# Replacements in a nanobody against a lipocalin-like protein

The target is a lipocalin-like domain-containing protein from Jiulongibacter sediminis, possibly just one domain of it: MPVLLSCSKAEIRNGLIGDWDYGYEIRERKADGSWDEWHTIQTYVLVPGVSFTTDGRLLYGGETSTACCTFKKYSLKDDVIKLQDLVSCPYVDCAYCDEWKVISLEDNVLILEKCDIIQEKYTRAQ

The starting binder is a 113-residue nanobody (VHH): QVQLQESGGGLVQPGGSLRLSCAASGTYRLGLFAGWYRQAPGKERELVASIIFLGTIYYAESVEGRFTISRDNVKNTLYLQMNSLKPEDTAMYYCRDEVRDSWGQGTQVTVSS

Co-folded model of the target and the binder:
Amino acid sequence: MPVLLSCSKAEIRNGLIGDWDYGYEIRERKADGSWDEWHTIQTYVLVPGVSFTTDGRLLYGGETSTACCTFKKYSLKDDVIKLQDLVSCPYVDCAYCDEWKVISLEDNVLILEKCDIIQEKYTRAQ
Amino acid sequence: QVQLQESGGGLVQPGGSLRLSCAASGTYRLGLFAGWYRQAPGKERELVASIIFLGTIYYAESVEGRFTISRDNVKNTLYLQMNSLKPEDTAMYYCRDEVRDSWGQGTQVTVSS
């Protein structure tokens, strides 16, 4: 059951740190608990990537988000990214899921599992 | 298989607010990447806002700061809060499941001057 294949020490040297472009590939967990096939999403506009900074900030498109139901900070323990500092809005019920799991971090491709029901690919911005 | 039903449209004055809802039918879950699109008469359909579960991923420049997309897992519903409405926001608004490429029938928003 490889959740992070490169090396357990890599979480500290932090292959995660840096800028990641959205990869436009996702898969959803099926009703029977298995994962569906990867699906390429077509969209008319660029979806912002994410950045993980050394001081624990989570950036969307290179900046701290002000959008409702996003998070401004993160911390990493093992293969779990804990999301912190929620942007809440007065008339919006945010779905609660404050952890992303690092599924893979290889060959400049990051796969994150969110809320146990979706996985998304990112590619390292160079 | 997925039926999406939009609601919450209507006639509103400039500067007013509306909240659109998009509900998936029955026990079927709305796709985890979903968005709102709009089409004004004589124009092409355009993306307004798009969300991947639990985060706001994208807004069109013309609505940023005024519109807020959100999602309620318990109700299996996607929302679009529209504030500071302008006449150019007048359009038919559609909910889309981005993963399954499924569309609702639309709800009309008219901002009258």

The target site combines strand residues, including I26, E28, K114, I117, I118 and E120, with loop residues such as I41 to P48, A67 to T70, V92 and Y96. Numbering is sequential along each chain, without an antibody numbering scheme.

All structures and binding effects here are computed, not measured. Each variant is compared with the baseline, the best design so far. The first baseline is the starting nanobody, which has no reliable placement on the target.

## L54R + T56V + Y58N

These replacements in the binder's CDR2 loop are predicted to be deleterious. Neither design docks convincingly, so contacts cannot explain the difference.

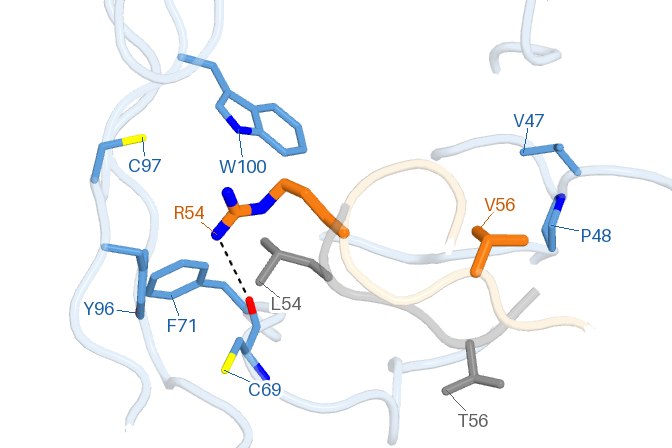
L54R and T56V near target V47, P48 and W100, with the old binder laid onto the new pose, old side chains gray, new ones orange and target residues blue. In every panel, a dashed line is a polar contact in that particular model; only those that persist from model to model count as bonds in the text.

## F53L + L54F + E98T

Swapping two CDR2 residues and replacing a CDR3 glutamate reduces predicted binding. The pose remains uncertain and offers no explanation, and the starting design stays the baseline.

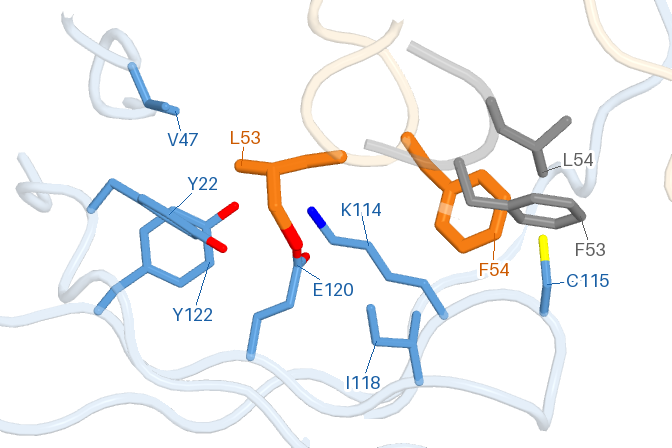
L54F and F53L near target K114, I118 and E120.

## F53S + Y58M

Replacing these CDR2 aromatics is predicted to improve binding, and the variant becomes the baseline. A credible pose now appears: binder S53 hydrogen-bonds to target K114 and E120, while binder M58 rests against target V45. A small hydroxyl plausibly suits the charged pair, and a flexible nonpolar chain the valine, but their contributions cannot be separated.

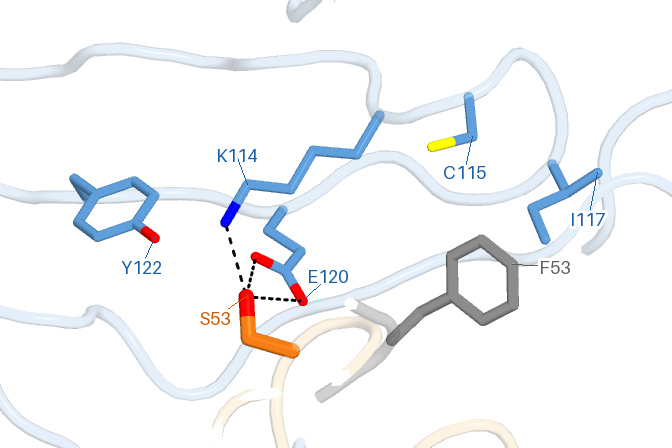
F53S near target K114 and E120.

## E98Q + R100T

With both CDR3 charges removed, computed binding goes down. In the baseline, binder E98 touches target T43 and binder R100 forms salt bridges with target E28 and D36. The variant has no dependable pose, and either replacement could be responsible.

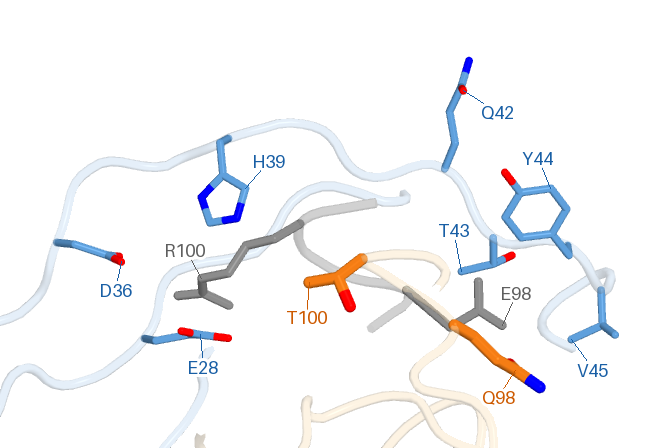
E98Q and R100T near target E28, D36 and T43.

## L54D

This CDR2 replacement is predicted to be beneficial and is carried forward. The leucine contacted target K114, C115, I117 and I118, whereas the aspartate lies against target W100 and K114. A negative charge may suit the nearby lysine, although no salt bridge is modelled.

Other contacts shift too. Binder F33 trades target Y22 for V45, and binder L32 and M58 reach target C115 and P48, respectively, so the benefit may be partly indirect.

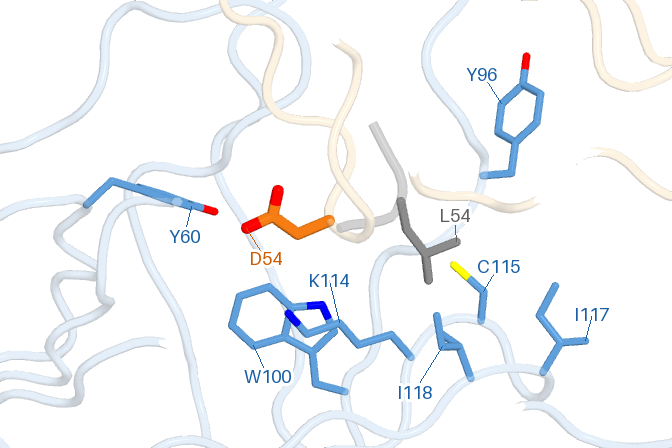
L54D near target W100, K114 and I118.

## L32Y + F33H + T56I

Together, these CDR1 and CDR2 replacements are predicted to be very harmful. Binder F33 lay against target I41, T43, V45 and V47. Histidine keeps I41, reaches I26 and hydrogen-bonds to Y22 and E120, but leaves the valines. Binder Y32 retains target I117 and I118 and adds a backbone hydrogen bond with E28, while position 56 moves from target T70 to Y60. The new hydrogen bonds may be poor compensation for lost hydrophobic contact.

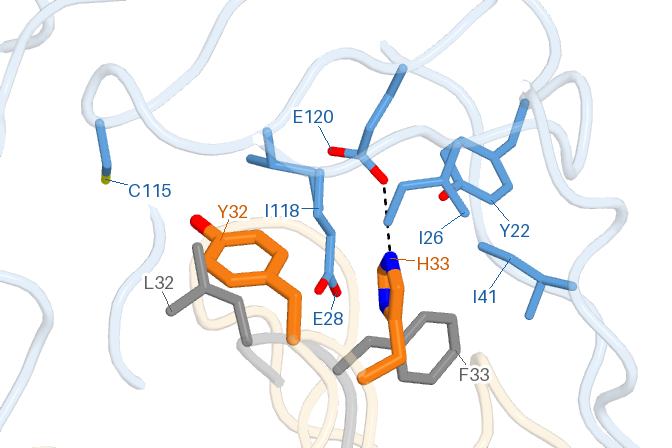
F33H and L32Y near target Y22, E28, I41 and E120.

## L32Y + F33H

The CDR1 pair alone also sharply reduces predicted binding, and the pose becomes unreliable. The previous drop therefore does not require T56I, though which of these two replacements matters is unresolved.

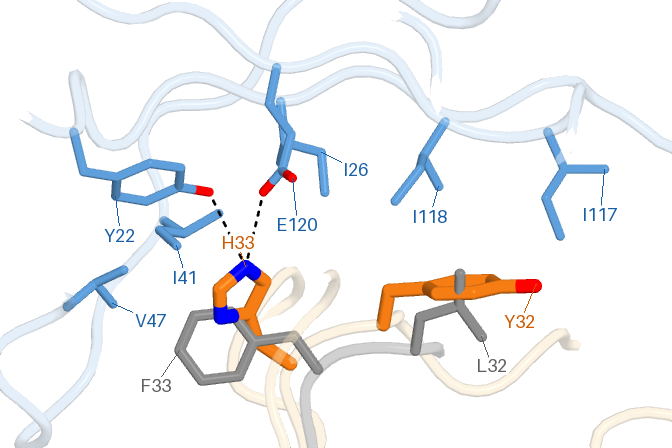
F33H and L32Y near target I41, V47 and I118.

## T56I

By itself, T56I is predicted to impair binding. Isoleucine keeps the threonine's contact with target T70 and adds P48 and Y60. However, binder L32, F33 and V99 lose target C115, V45 and E28, respectively. The extra bulk may nudge the nanobody away from contacts elsewhere.

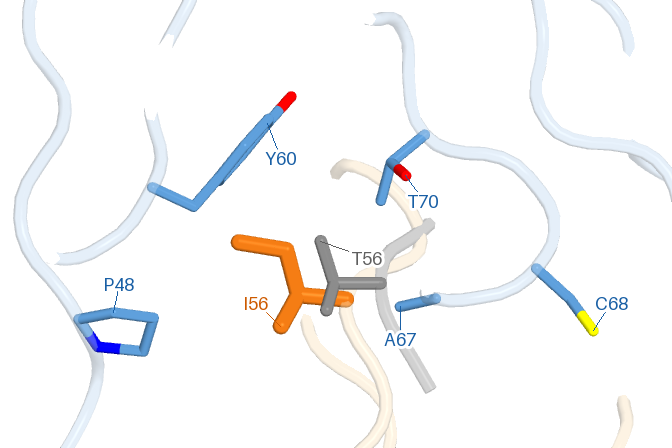
T56I near target P48, Y60 and T70.

## T56S + I57L + R100E

Computed binding goes up with this trio, which becomes the baseline. Binder S56 only grazes target C68 to T70. Binder L57 keeps the isoleucine's contact with target C68, adds C69 and forms a main-chain hydrogen bond with C68.

In CDR3, binder E100 gives up the salt bridge to target E28 and puts negative charge near both E28 and D36. A better CDR2 fit may outweigh this repulsion: an improved combination can contain an unfavorable replacement.

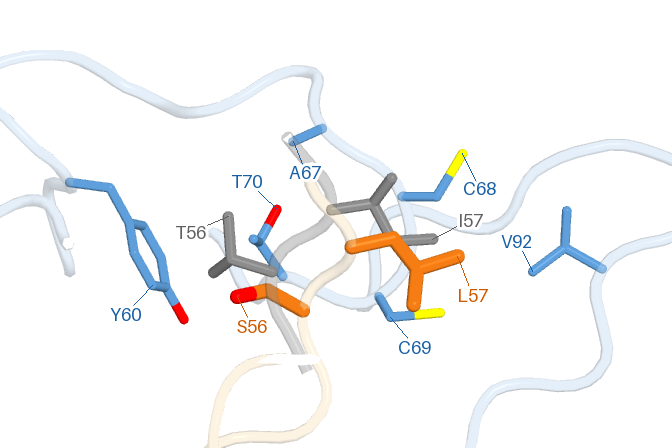
I57L and T56S near target C68, C69 and T70.

## E98L

Leucine at this CDR3 position is predicted to be strongly deleterious. It touches target T43 and V45 but cannot make the glutamate's hydrogen bond to T43. Binder F33 and framework L47 also lose target V45, and framework Y37 loses target Y44. This suggests that E98 helps position the binder along the loop.

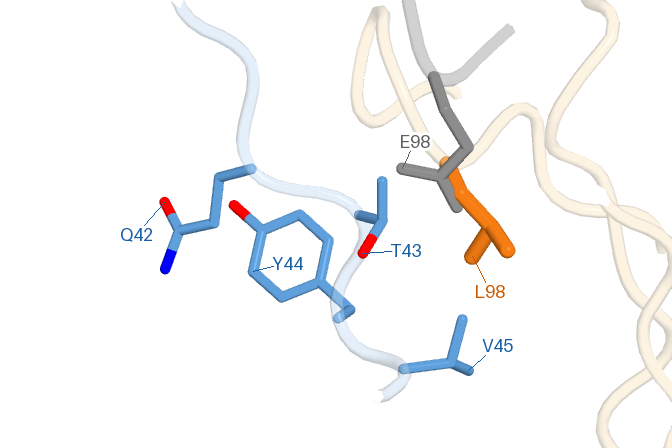
E98L near target T43, Y44 and V45.

## S53N + S56T

Predicted binding is greatly reduced when both CDR2 serines are enlarged, and no trustworthy pose remains. Binder S53 had touched target I118 and hydrogen-bonded to E120. Since earlier baselines accommodate T56, asparagine is the likelier cause, though it is not tested alone.

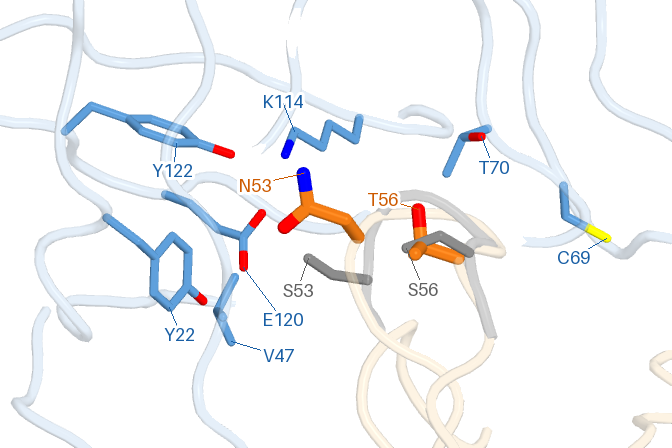
S53N and S56T near target T70, K114 and E120, with the variant laid onto the earlier design's pose.

## S53L + E100R

This pair is predicted to be harmful. Binder R100 restores the salt bridge to target E28, but binder L53 touches target I118 and E120 without the serine's hydrogen bond. Binder V99 also loses target E28. A nonpolar chain against the E120 carboxylate may cost more than the salt bridge returns.

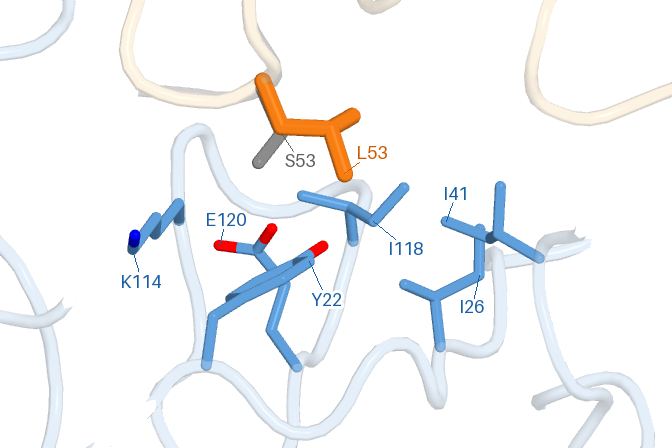
S53L near target I118 and E120.

## I52V + E100D

Shortening these CDR2 and CDR3 side chains sends computed binding far down, leaving the pose uncertain. Binder I52 had contacted target V45 and V47, which valine may reach less well, while aspartate retains the negative charge that faced target E28 and D36. Neither effect is isolated.

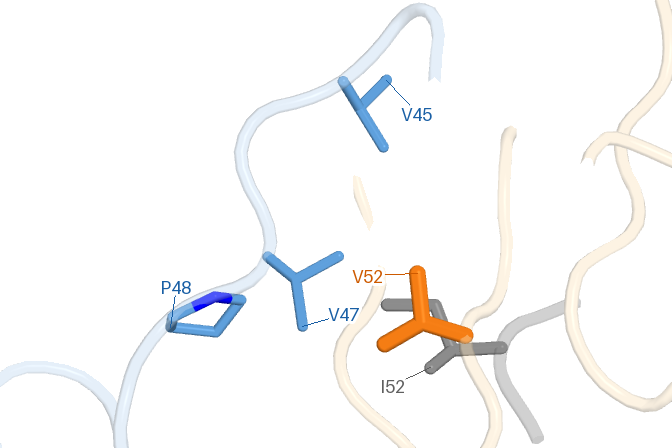
I52V near target V45, V47 and P48.

## L57W + E98G + V99D

These replacements are predicted to impair binding severely, and the binder loses its defined placement. Each alters an engaged residue: binder L57 at target C68 and C69, binder E98 at target T43, and binder V99 at target I26, E28 and H39. Added bulk, a lost hydrogen bond or a new acid near E28 could each contribute.

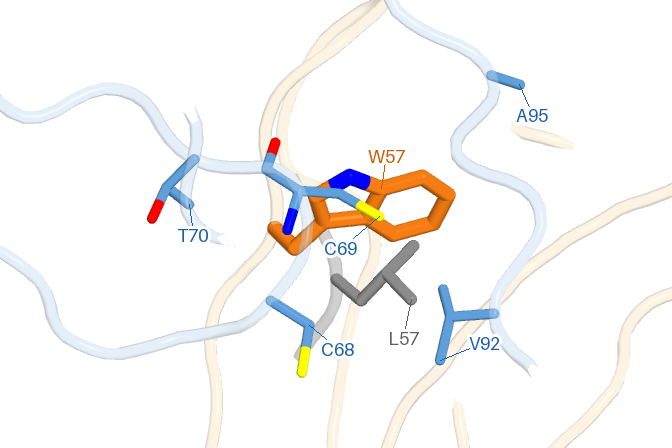
L57W near target C68, C69 and V92.

## Y28K + L57I

Predicted binding is essentially unchanged, and the baseline stays. Binder position 28, in CDR1, has no persistent target contact with either residue. Binder I57 loses target C69 but keeps the contact and main-chain hydrogen bond with C68, suggesting that either branched side chain serves here.

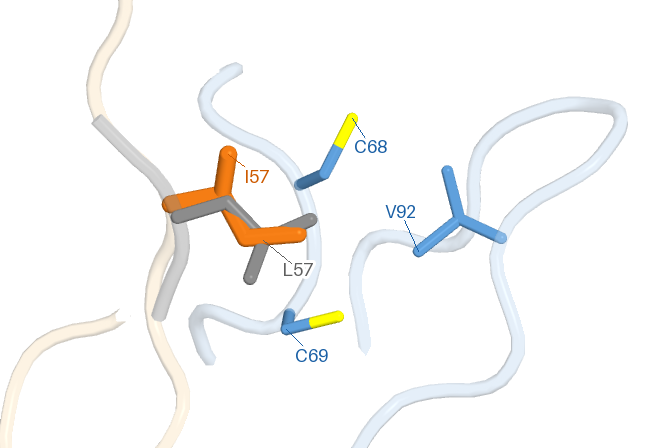
L57I near target C68, C69 and V92.

## R29Y + F33L

This CDR1 pair is predicted to be highly deleterious. The binder adopts a different pose, in which L33 has no lasting contact where F33 met target I41, V45 and V47. Binder position 29, previously just brushing target I117, now meets I26 and I41 and hydrogen-bonds to E28. Loss of the phenyl ring may release the old pose, or the tyrosine may favor the new one.

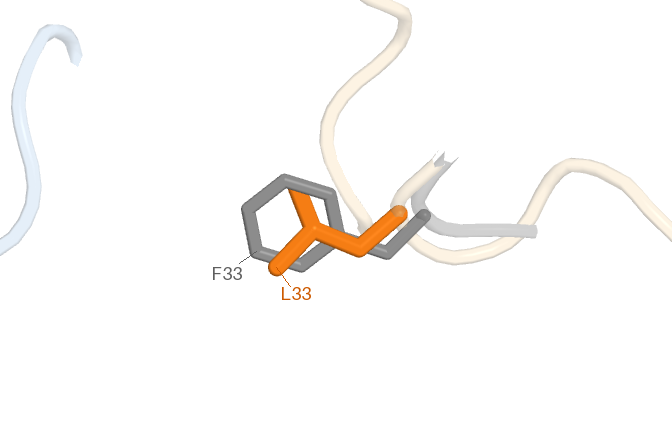
F33L, with the old binder laid onto the new pose and no target residue close enough to draw.

## S50M + G55V

Computed binding falls steeply with these larger CDR2 residues. Binder M50, like the serine, hardly reaches target V45. Binder position 55 goes from skimming target C69, A95 and Y96 to pressing against Y60. The pose shifts, pulling binder F33 off target V45 and V47, perhaps because the loop has little room for added bulk.

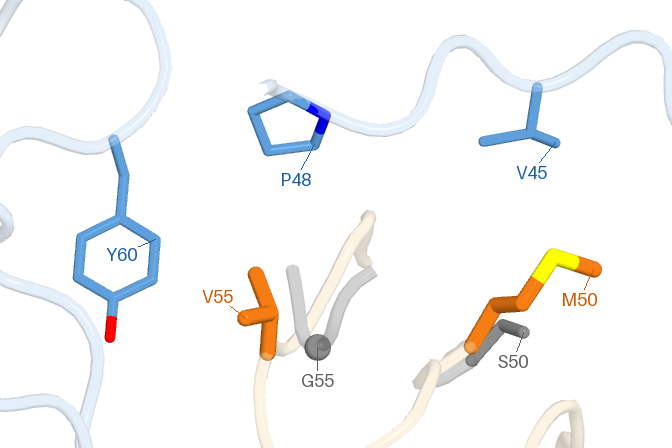
G55V and S50M near target V45, P48 and Y60, with the old binder laid onto the new pose.

## S50F + S56D + E98L

This combination is predicted to be very harmful, and it yields no reliable pose. Both binder serines made only glancing contacts, S50 with target V45 and S56 with target C68 to T70. E98L alone already causes a large predicted loss, so little can be learned about the other replacements.

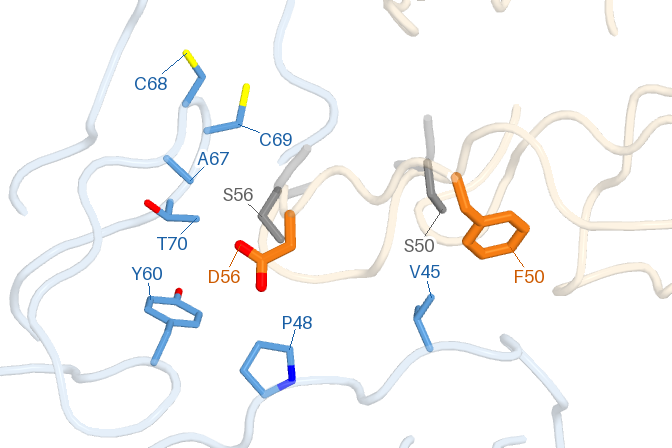
S56D and S50F near target V45, C68 and T70.

## L32Y + E100R

Predicted binding is improved by this CDR1 and CDR3 pair, which is kept. Binder L32 contacted target C115 and I117. The tyrosine spans E28, Y96, I117 and I118, with a backbone hydrogen bond involving E28, while binder R100 turns repulsion into a salt bridge with that same glutamate. Binder L57 trades target C69 for V92, and binder V99 loses its hydrogen bond with target H39.

Both replacements appeared earlier in unfavorable combinations, which casts suspicion on their partners, F33H and S53L. Neither is tested alone, so the credit belongs to the pair.

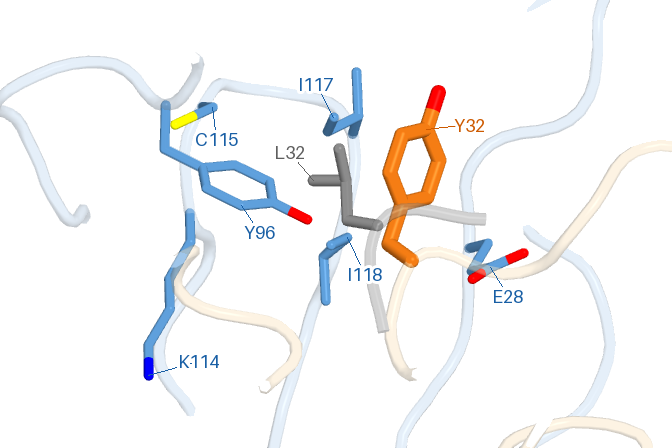
L32Y near target E28, Y96, I117 and I118.

## The resulting design

The best design overall carries L32Y + F53S + L54D + T56S + I57L + Y58M, with position 100 back at arginine. Its predicted binding is far better than that of the start, with moderate confidence in the modelled interface.

Its sequence is: QVQLQESGGGLVQPGGSLRLSCAASGTYRLGYFAGWYRQAPGKERELVASIISDGSLMYAESVEGRFTISRDNVKNTLYLQMNSLKPEDTAMYYCRDEVRDSWGQGTQVTVSS

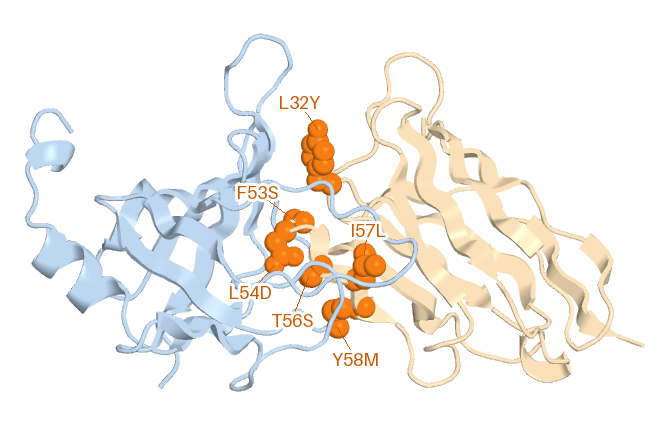
The whole final complex, with the target pale blue, the binder pale orange and side chains that differ from the start as orange spheres.

## What this target wants from a binder

The predictions favor hydrophobic cover for target I41, V45 and V47, supplied by binder F33, I52, M58 and framework L47. Polar partners flank this patch: binder E98 hydrogen-bonds to target T43, and binder R96 to the backbone of target Q42.

Near target K114 and E120, they favor a small hydrogen-bonding residue at binder position 53 and aspartate at 54. Leucine or isoleucine at 57 suits target C68. With F33 retained, tyrosine at 32 and arginine at 100 together engage target I117, I118 and E28, alongside binder V99 on target I26 and E28.

The predictions argue most directly against leucine at binder position 98 and isoleucine at 56. Evidence from combinations also discourages replacing F33, enlarging S53, or adding bulk at 50 and 55. Added contacts tend not to help when established ones are lost.